# Reading side-chain swaps in a minibinder

The target is a Nudix hydrolase domain-containing protein from Clostridium.

Target sequence: MSNIKFCSIIIKDDFNNILISKRKGKKADEHLWYIFERKIKGRETPEKCANRAIKEDLKTIVFDLNQLCDLNVNEEETLRVFTGSLKEKITCGSNITTYKWISKDDLNDYTFANGELEKINAFFDTI

Starting binder sequence: MDAREEEILRAFKQVLAALREAGQLSNEGEPADAYWVMKQIASAYLRRGHRELARRLVRELRRAAQ

The two are predicted to dock like this:
């Protein structure tokens, strides 16, 4: 039974600034910021899922994909967190309303959806 | 930073001011072509070993795109 059910991707640049986004969705959530995430479908690997997430949300190819950590969603399901980089400009996919590059020092300026800041802190704690 | 690097930073800030005045600088959404290009310039300096200059360039870029 596969343990990994979700992937998230922290897109970073050469300065370790990260890309955060707003998603289409409920009015109550319109102020929330996210990194990129997909549920693994079929028998795709977590890496293929991560590539699909970035292709769908940013219409580009992710490079230098590396596993950062795994987080338990519940007793049975695990989310794999990746880091990755971009080599081309991006275009918002249909689920993304906007995006923004931020530094670690900018984190307090934004409200993140539940669970997102844990992923972001895991990244900044490694650098 | 040395005097050459200070000159580069000053010139970079002048370009950012011009882009901002022209309404062509954005950190978010589409289009972000000028932002992407200016970030690539900062990255090039980082790869050339100009770490402090590159950090200042990208900081100014983010601030200018606010």
């Amino acid at each position: 039974m596969s343990n990994i059910k979700f992937c998230s991707i922290i897109i970073k640049d050469d300065f370790n600034n990260i890309l955060i986004s707003k998603r289409k969705g409920k009015k109550a959530d319109e102020h929330l910021w996210y990194i990129f995430e997909r549920k693994i479908k079929g028998r795709e690997t977590p890496e293929k899922c991560a590539n699909r997430a970035i292709k769908e949300d940013l219409k580009t190819i992710v490079f230098d994909l590396n596993q950062l950590c795994d987080l338990n969603v519940n007793e049975e399901e695990t989310l794999r967190v990746f880091t990755g980089s971009l080599k081309e400009k991006i275009t918002c996919g249909s689920n993304i309303t906007t995006y923004k590059w931020i530094s670690k020092d900018d984190l307090n300026d934004y409200t993140f959806a539940n669970g997102e800041l844990e992923k972001i802190n895991a990244f900044f704690d490694t650098i | 930073m040395d005097a050459r690097e200070e000159e580069i930073l000053r010139a970079f800030k002048q370009v950012l001011a011009a882009l901002r005045e022209a309404g062509q600088l954005s950190n978010e959404g589409e289009p972000a072509d000028a932002y992407w290009v200016m970030k690539q310039i900062a990255s090039a300096y980082l790869r050339r070993g100009h770490r402090e200059l590159a950090r200042r360039l990208v900081r100014e870029l983010r601030r200018a795109a606010q």

All structures and binding effects here are computed estimates that would need confirming by experiment.

## 1. Leu46Arg

Leu46, in the binder's second helix, rests against target Asp14 and Phe15. If we introduce Leu46Arg, should we expect the binder to improve?

Prediction: No, expect a decline. Arginine still meets Phe15 and hydrogen-bonds to the Asp14 backbone, but a compact, nonpolar leucine probably suits the edge of that ring better.

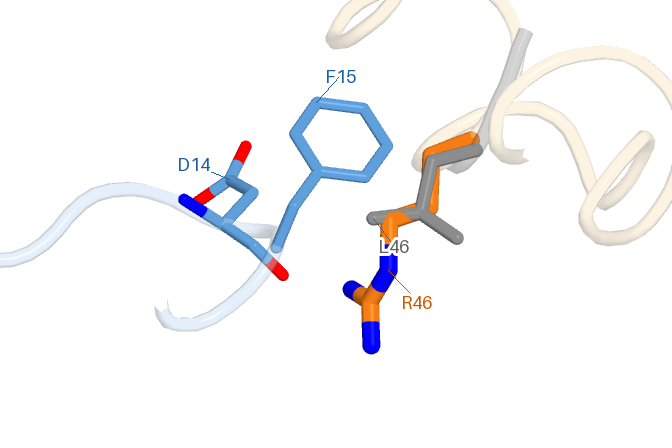
Leu46Arg beside target Asp14 and Phe15, with the old side chain gray, the new one orange and target residues blue. Throughout, dashed lines are the polar contacts of just the one model drawn; the description keeps to bonds found in a majority of the models.

## 2. Val58Phe

Val58, in the binder's third helix, also touches target Phe15. If we leave Val58Phe off the panel, do we miss a better binder?

Prediction: No, modelled binding declines. Phenylalanine reaches target Asn17 as well as Phe15, and binder Lys39 settles against target Asp13. Despite the added contact, a rigid ring may fit awkwardly here.

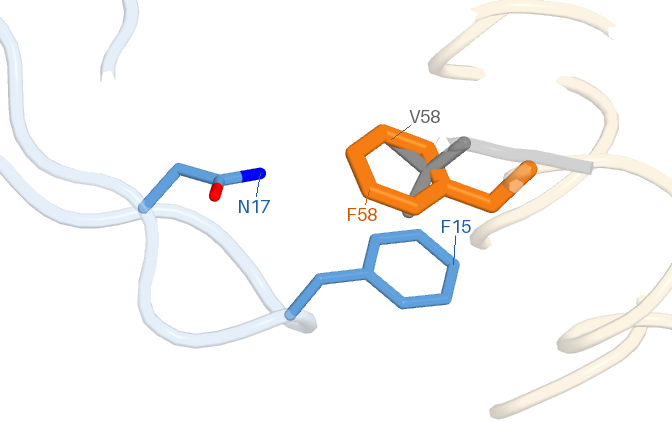
Val58Phe with target Phe15 and Asn17.

## 3. Tyr35Arg+Ala54Glu

Binder Tyr35, in the second helix, grazes target Trp101, while Ala54, in the third, sits against target Phe15. Does Tyr35Arg+Ala54Glu improve binding, or is it a liability?

Prediction: It is a large liability, and no reliable bound arrangement emerges. Placing charges beside aromatic rings may be costly, though we cannot separate the two swaps.

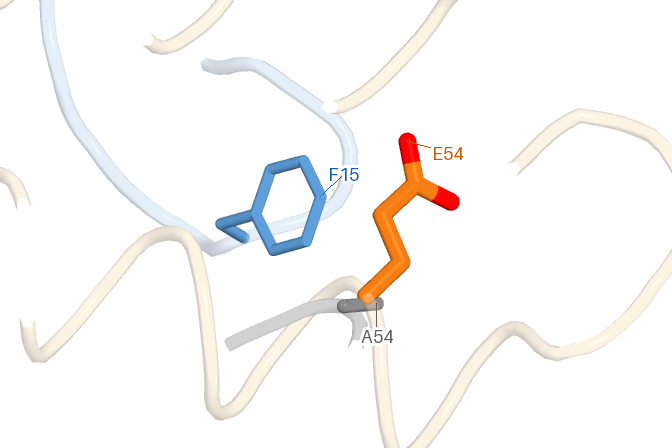
Ala54Glu near target Phe15, with the mutant laid onto the parent's pose.

## 4. Ser43Arg

Ser43, in the binder's second helix, hydrogen-bonds to target Asp14. Can you tell whether Ser43Arg improves or worsens binding?

Prediction: It worsens it. Arginine forms a salt bridge with Asp14 and touches target Phe15. Binder Lys39 trades its packing on target Trp101 for Asp13, and binder Arg62 meets target Asn17. This reshuffling may cost more than the bridge returns.

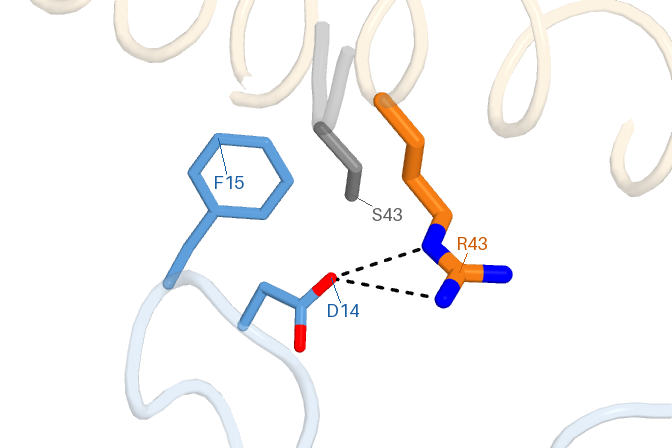
Ser43Arg with target Asp14 and Phe15.

## 5. Glu30Arg+Tyr35Arg

Glu30, in the binder loop before the second helix, lies against target Thr91, and binder Tyr35 brushes target Trp101. Should we expect a gain from Glu30Arg+Tyr35Arg?

Prediction: No, expect a steep decline, with no dependable placement on the target. Added positive charge may be unwelcome near target Lys89 and Lys100. Both mutants containing Tyr35Arg fare badly, but neither isolates it.

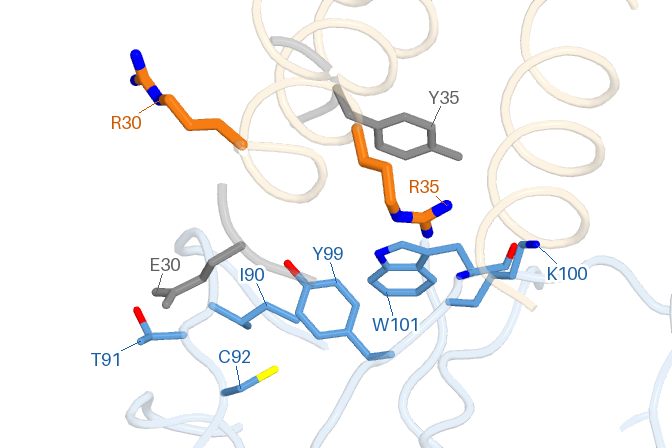
Glu30Arg+Tyr35Arg laid onto the parent's pose, with target residues including Thr91, Tyr99, Lys100 and Trp101.

## 6. Ala54Tyr

Binder Ala54 offers just a methyl group to target Phe15. Would skipping Ala54Tyr mean passing over a better binder?

Prediction: No, computed binding falls sharply, and the complex becomes uncertain. The likely reason is space, since a spot that suits alanine may have no room for tyrosine.

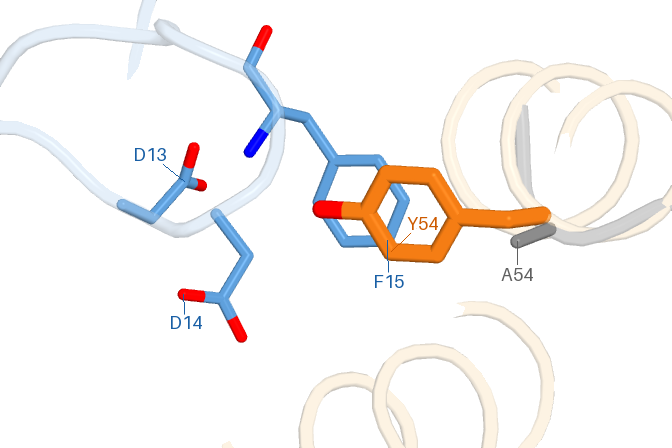
Ala54Tyr laid onto the parent's pose, beside target Asp13, Asp14 and Phe15.

## 7. Glu28Asp+Lys39His

Binder loop residue Glu28 forms a salt bridge with target Lys100. Lys39, in the binder's second helix, forms another with target Asp13 and leans on Trp101. Is Glu28Asp+Lys39His a help or a liability?

Prediction: A liability. The shorter Asp28 loses Lys100 and only skims target Thr98. His39 hydrogen-bonds to Asp13 but leaves Trp101, which binder Arg62 now touches. Lost reach at either position could be responsible.

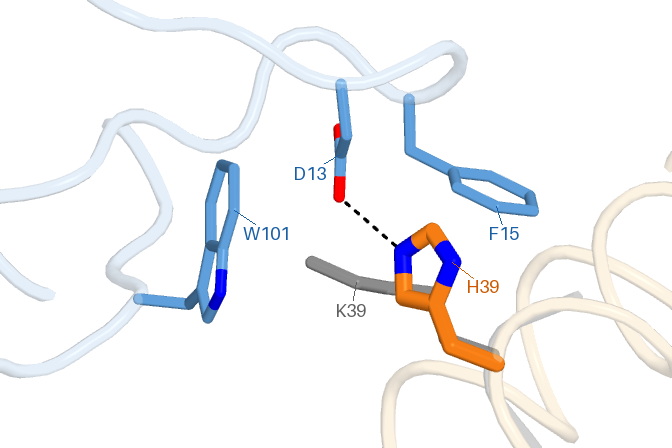
Lys39His with target Asp13, Phe15 and Trp101.

## 8. Lys39Gln

The parent's Lys39 pairs its charge with target Asp13 while lying against Trp101. Does Lys39Gln strengthen or weaken binding?

Prediction: It strengthens it, and this mutant becomes the parent. Glutamine hydrogen-bonds to Asp13 and stays on Trp101, while binder Arg62 gains contact with target Asn17. A neutral amide may serve both partners while being cheaper than a charge to withdraw from water.

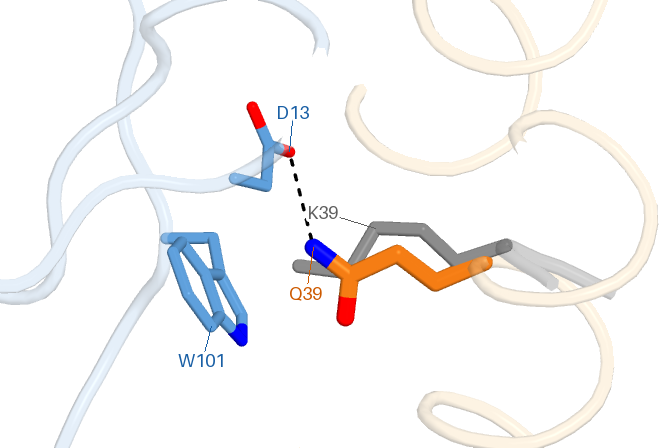
Lys39Gln with target Asp13 and Trp101.

## 9. Asp33Tyr+Tyr35Ile

In the new parent's second helix, Asp33 makes a salt bridge with target Lys89, and Tyr35 rests on target Trp101. If we make Asp33Tyr+Tyr35Ile, should binding improve?

Prediction: No, expect a large decline. Tyr33 touches Lys89 without pairing charges, and Ile35 finds no lasting partner. Binder Asn27 loses its packing and Glu28 its bridge at target Lys100, and binder Trp36 leaves target Leu86, suggesting that the disturbance spreads.

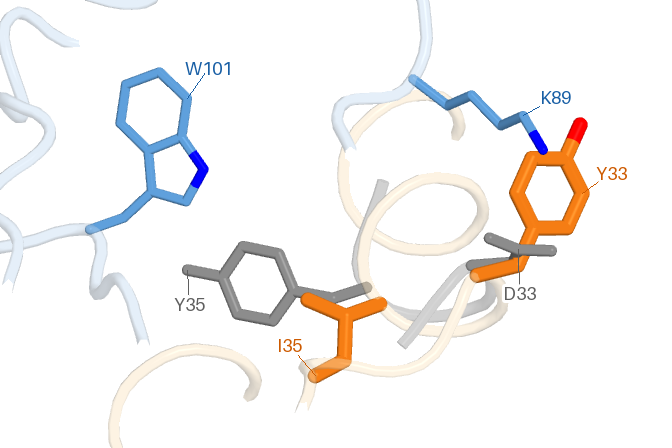
Asp33Tyr+Tyr35Ile with target Lys89 and Trp101.

## 10. Gln66Phe

Gln66, the binder's last residue, has no consistent contact with the target. If we drop Gln66Phe from the panel, do we lose a better binder?

Prediction: No, it is expected to bind about the same, so the parent stays. Phenylalanine reaches target Lys100, but the salt bridges from binder Glu28 to Lys100 and binder Arg47 to target Asp14 disappear. Gain and loss may cancel.

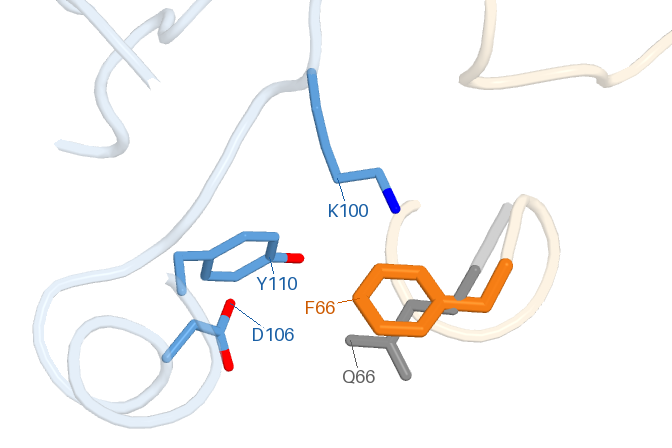
Gln66Phe with target Lys100, Asp106 and Tyr110.

## 11. Asp33Pro+Trp36Asn

Binder Asp33 pairs with target Lys89, and Trp36, a helical turn later, spreads across target Leu86, Lys87, Glu88 and Lys89. Does Asp33Pro+Trp36Asn help binding or harm it?

Prediction: It harms it severely, leaving no trustworthy bound structure. Asparagine probably cannot cover tryptophan's broad footprint, and proline removes a charge and constrains the backbone. Either could matter.

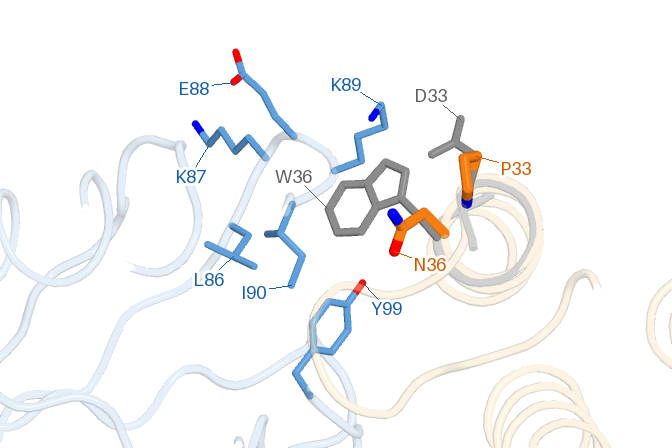
Asp33Pro+Trp36Asn laid onto the parent's pose, with target Leu86 through Ile90 and Tyr99.

## 12. Val58Met

We return to binder Val58 and its contact with target Phe15. Can you say whether Val58Met improves or worsens binding?

Prediction: It improves it, and Met58 joins Gln39 in the parent. Methionine keeps Phe15, while binder Arg62 leaves target Asn17, so the contacts alone do not explain the gain. Perhaps a flexible chain fits around the ring better than valine or phenylalanine can.

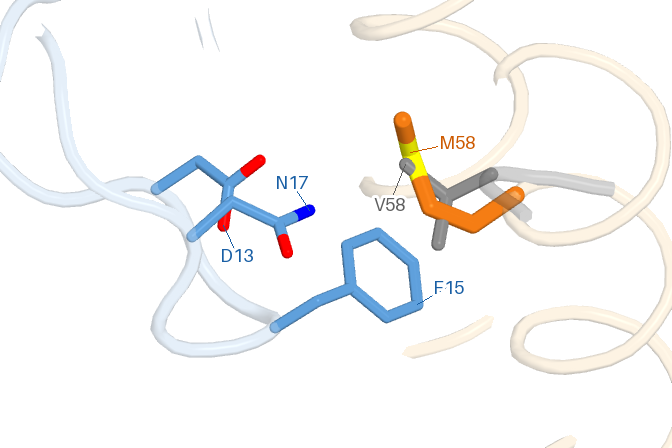
Val58Met with target Asp13, Phe15 and Asn17.

## 13. Trp36Gln+Gln39Val

Binder Trp36 covers target Leu86 through Lys89, and binder Gln39 links target Asp13 and Trp101. Should we expect Trp36Gln+Gln39Val to improve on the parent?

Prediction: No, expect a major decline, with no clear way of docking. Glutamine lacks tryptophan's flat surface, and valine's side chain cannot hydrogen-bond to Asp13, so both swaps plausibly contribute.

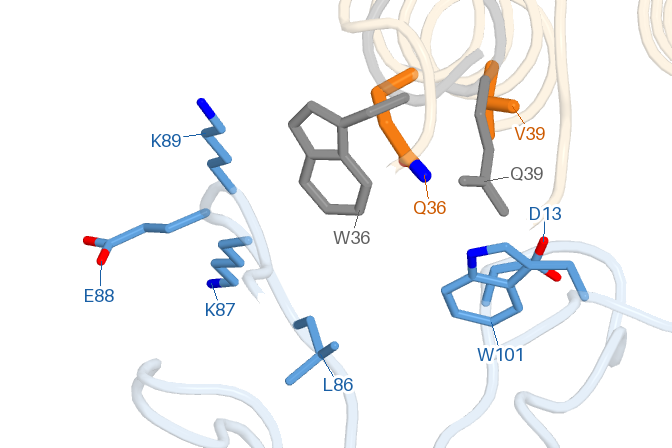
Trp36Gln+Gln39Val with target Asp13, Leu86 through Lys89 and Trp101.

## 14. Ala42Tyr

Ala42, in the binder's second helix, nestles against target Phe15. Would setting Ala42Tyr aside cost us a better binder?

Prediction: No, modelled binding is far worse. Tyrosine keeps Phe15 and hydrogen-bonds to target Asp13, but binder Gln39 loses its own bond there. At target Asp14, binder Ser43 loses its packing and Arg47 its salt bridge. The bulky ring seems to displace its neighbors.

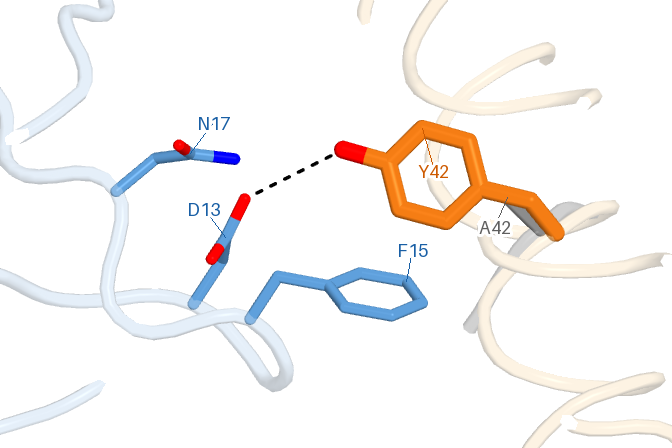
Ala42Tyr with target Asp13, Phe15 and Asn17.

## 15. Asn27Tyr+Ala42Tyr

Binder loop residue Asn27 touches target Lys100 and Trp101 and hydrogen-bonds to the latter's backbone, while binder Ala42 meets target Phe15. Is Asn27Tyr+Ala42Tyr an improvement or a liability?

Prediction: A large liability, with no convincing complex. Ala42Tyr is already damaging alone, so we learn little about position 27, although losing the backbone bond could add to the harm.

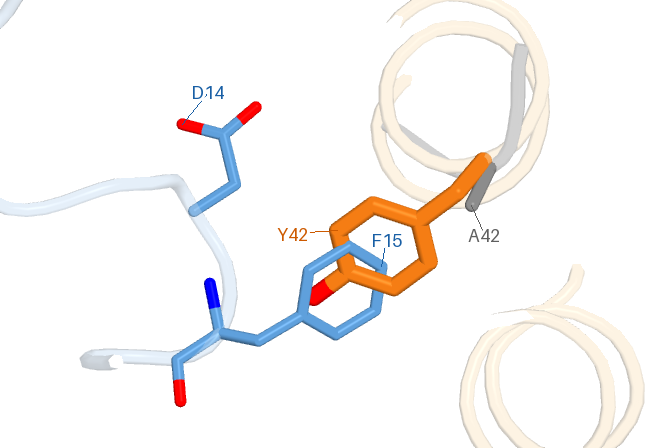
Ala42Tyr near target Asp14 and Phe15, with the mutant laid onto the parent's pose.

## 16. Glu28Ser+Tyr35Leu

Binder Glu28 pairs with target Lys100, and binder Tyr35 lies on target Trp101. Which way does Glu28Ser+Tyr35Leu move binding?

Prediction: Sharply downward. Ser28 merely grazes target Thr98, and Leu35 shifts to target Tyr99. Hydrogen bonds from binder Asn27, Gly29 and Gln39 to target Trp101, Thr98 and Asp13, respectively, vanish. Together the swaps appear to unseat the loop and adjoining helix.

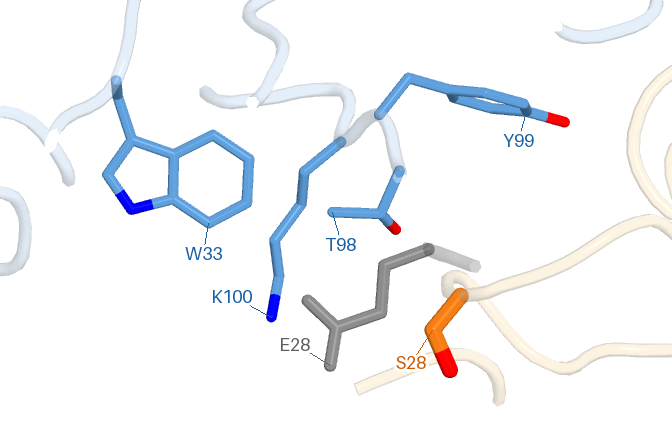
Glu28Ser with target Trp33, Thr98, Tyr99 and Lys100.

## 17. Pro31Asp+Val37Asp

Binder loop residue Pro31 touches target Ile90, Thr91 and Tyr99, whereas Val37, in the binder's second helix, has no regular partner on the target. If we introduce Pro31Asp+Val37Asp, should we expect improvement?

Prediction: Yes, improvement is expected, and both swaps are kept. Asp31 makes no persistent contact, but Asp37 takes over the salt bridge to target Lys89 from binder Asp33. Binder Asn27 gains a backbone-to-backbone hydrogen bond with target Trp101, and binder Glu28 replaces Gly29 in bonding to target Thr98. A freer loop or a better-placed charge could explain the gain.

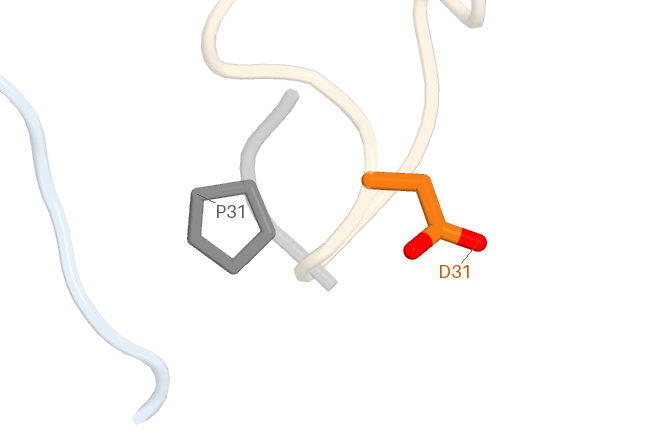
Pro31Asp, with the old binder laid onto the new pose and no target residue close enough to draw.

## What this target wants

The best design carries Pro31Asp+Val37Asp+Lys39Gln+Val58Met and is predicted to bind far better than the start, with a confidently modelled interface.

Final binder sequence: MDAREEEILRAFKQVLAALREAGQLSNEGEDADAYWDMQQIASAYLRRGHRELARRLMRELRRAAQ

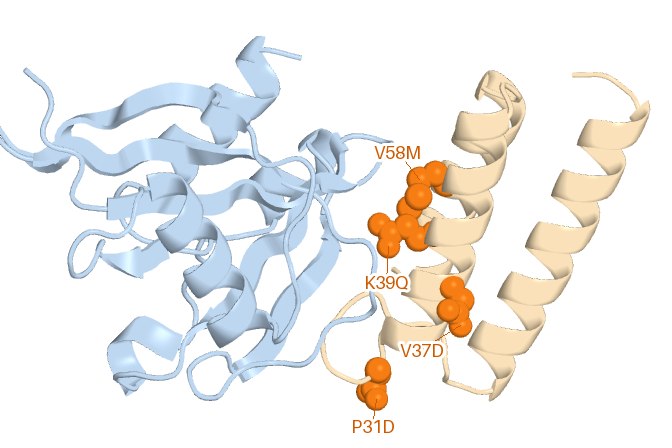
The final complex, target pale blue and binder pale orange, with side chains that differ from the start as orange spheres.

Around target Phe15, the predictions favor a fitted, nonpolar binder surface: small Ala42 and Ala54, Leu46 and flexible Met58. Beside it, they favor binder Gln39 hydrogen-bonding to target Asp13, with binder Ser43 and Arg47 holding target Asp14. Binder Arg62, never swapped, pairs with target Asp106.

Elsewhere, the favored binder sets aromatic Tyr35 on target Trp101 and Trp36 across target Leu86 through Lys89, with an acidic side chain near Lys89. Its loop residues Asn27, Glu28 and Gly29 hydrogen-bond along the target strand from Thr98 to Trp101, and Glu28 pairs with Lys100. These preferences rest on paired swaps, so each is less certain.

The predictions argue against aromatic rings at binder positions 42, 54 and 58, against arginine at 43 and 46 and, more tentatively, against replacing Glu28, Tyr35 or Trp36. They also suggest weighing every new contact against those it displaces.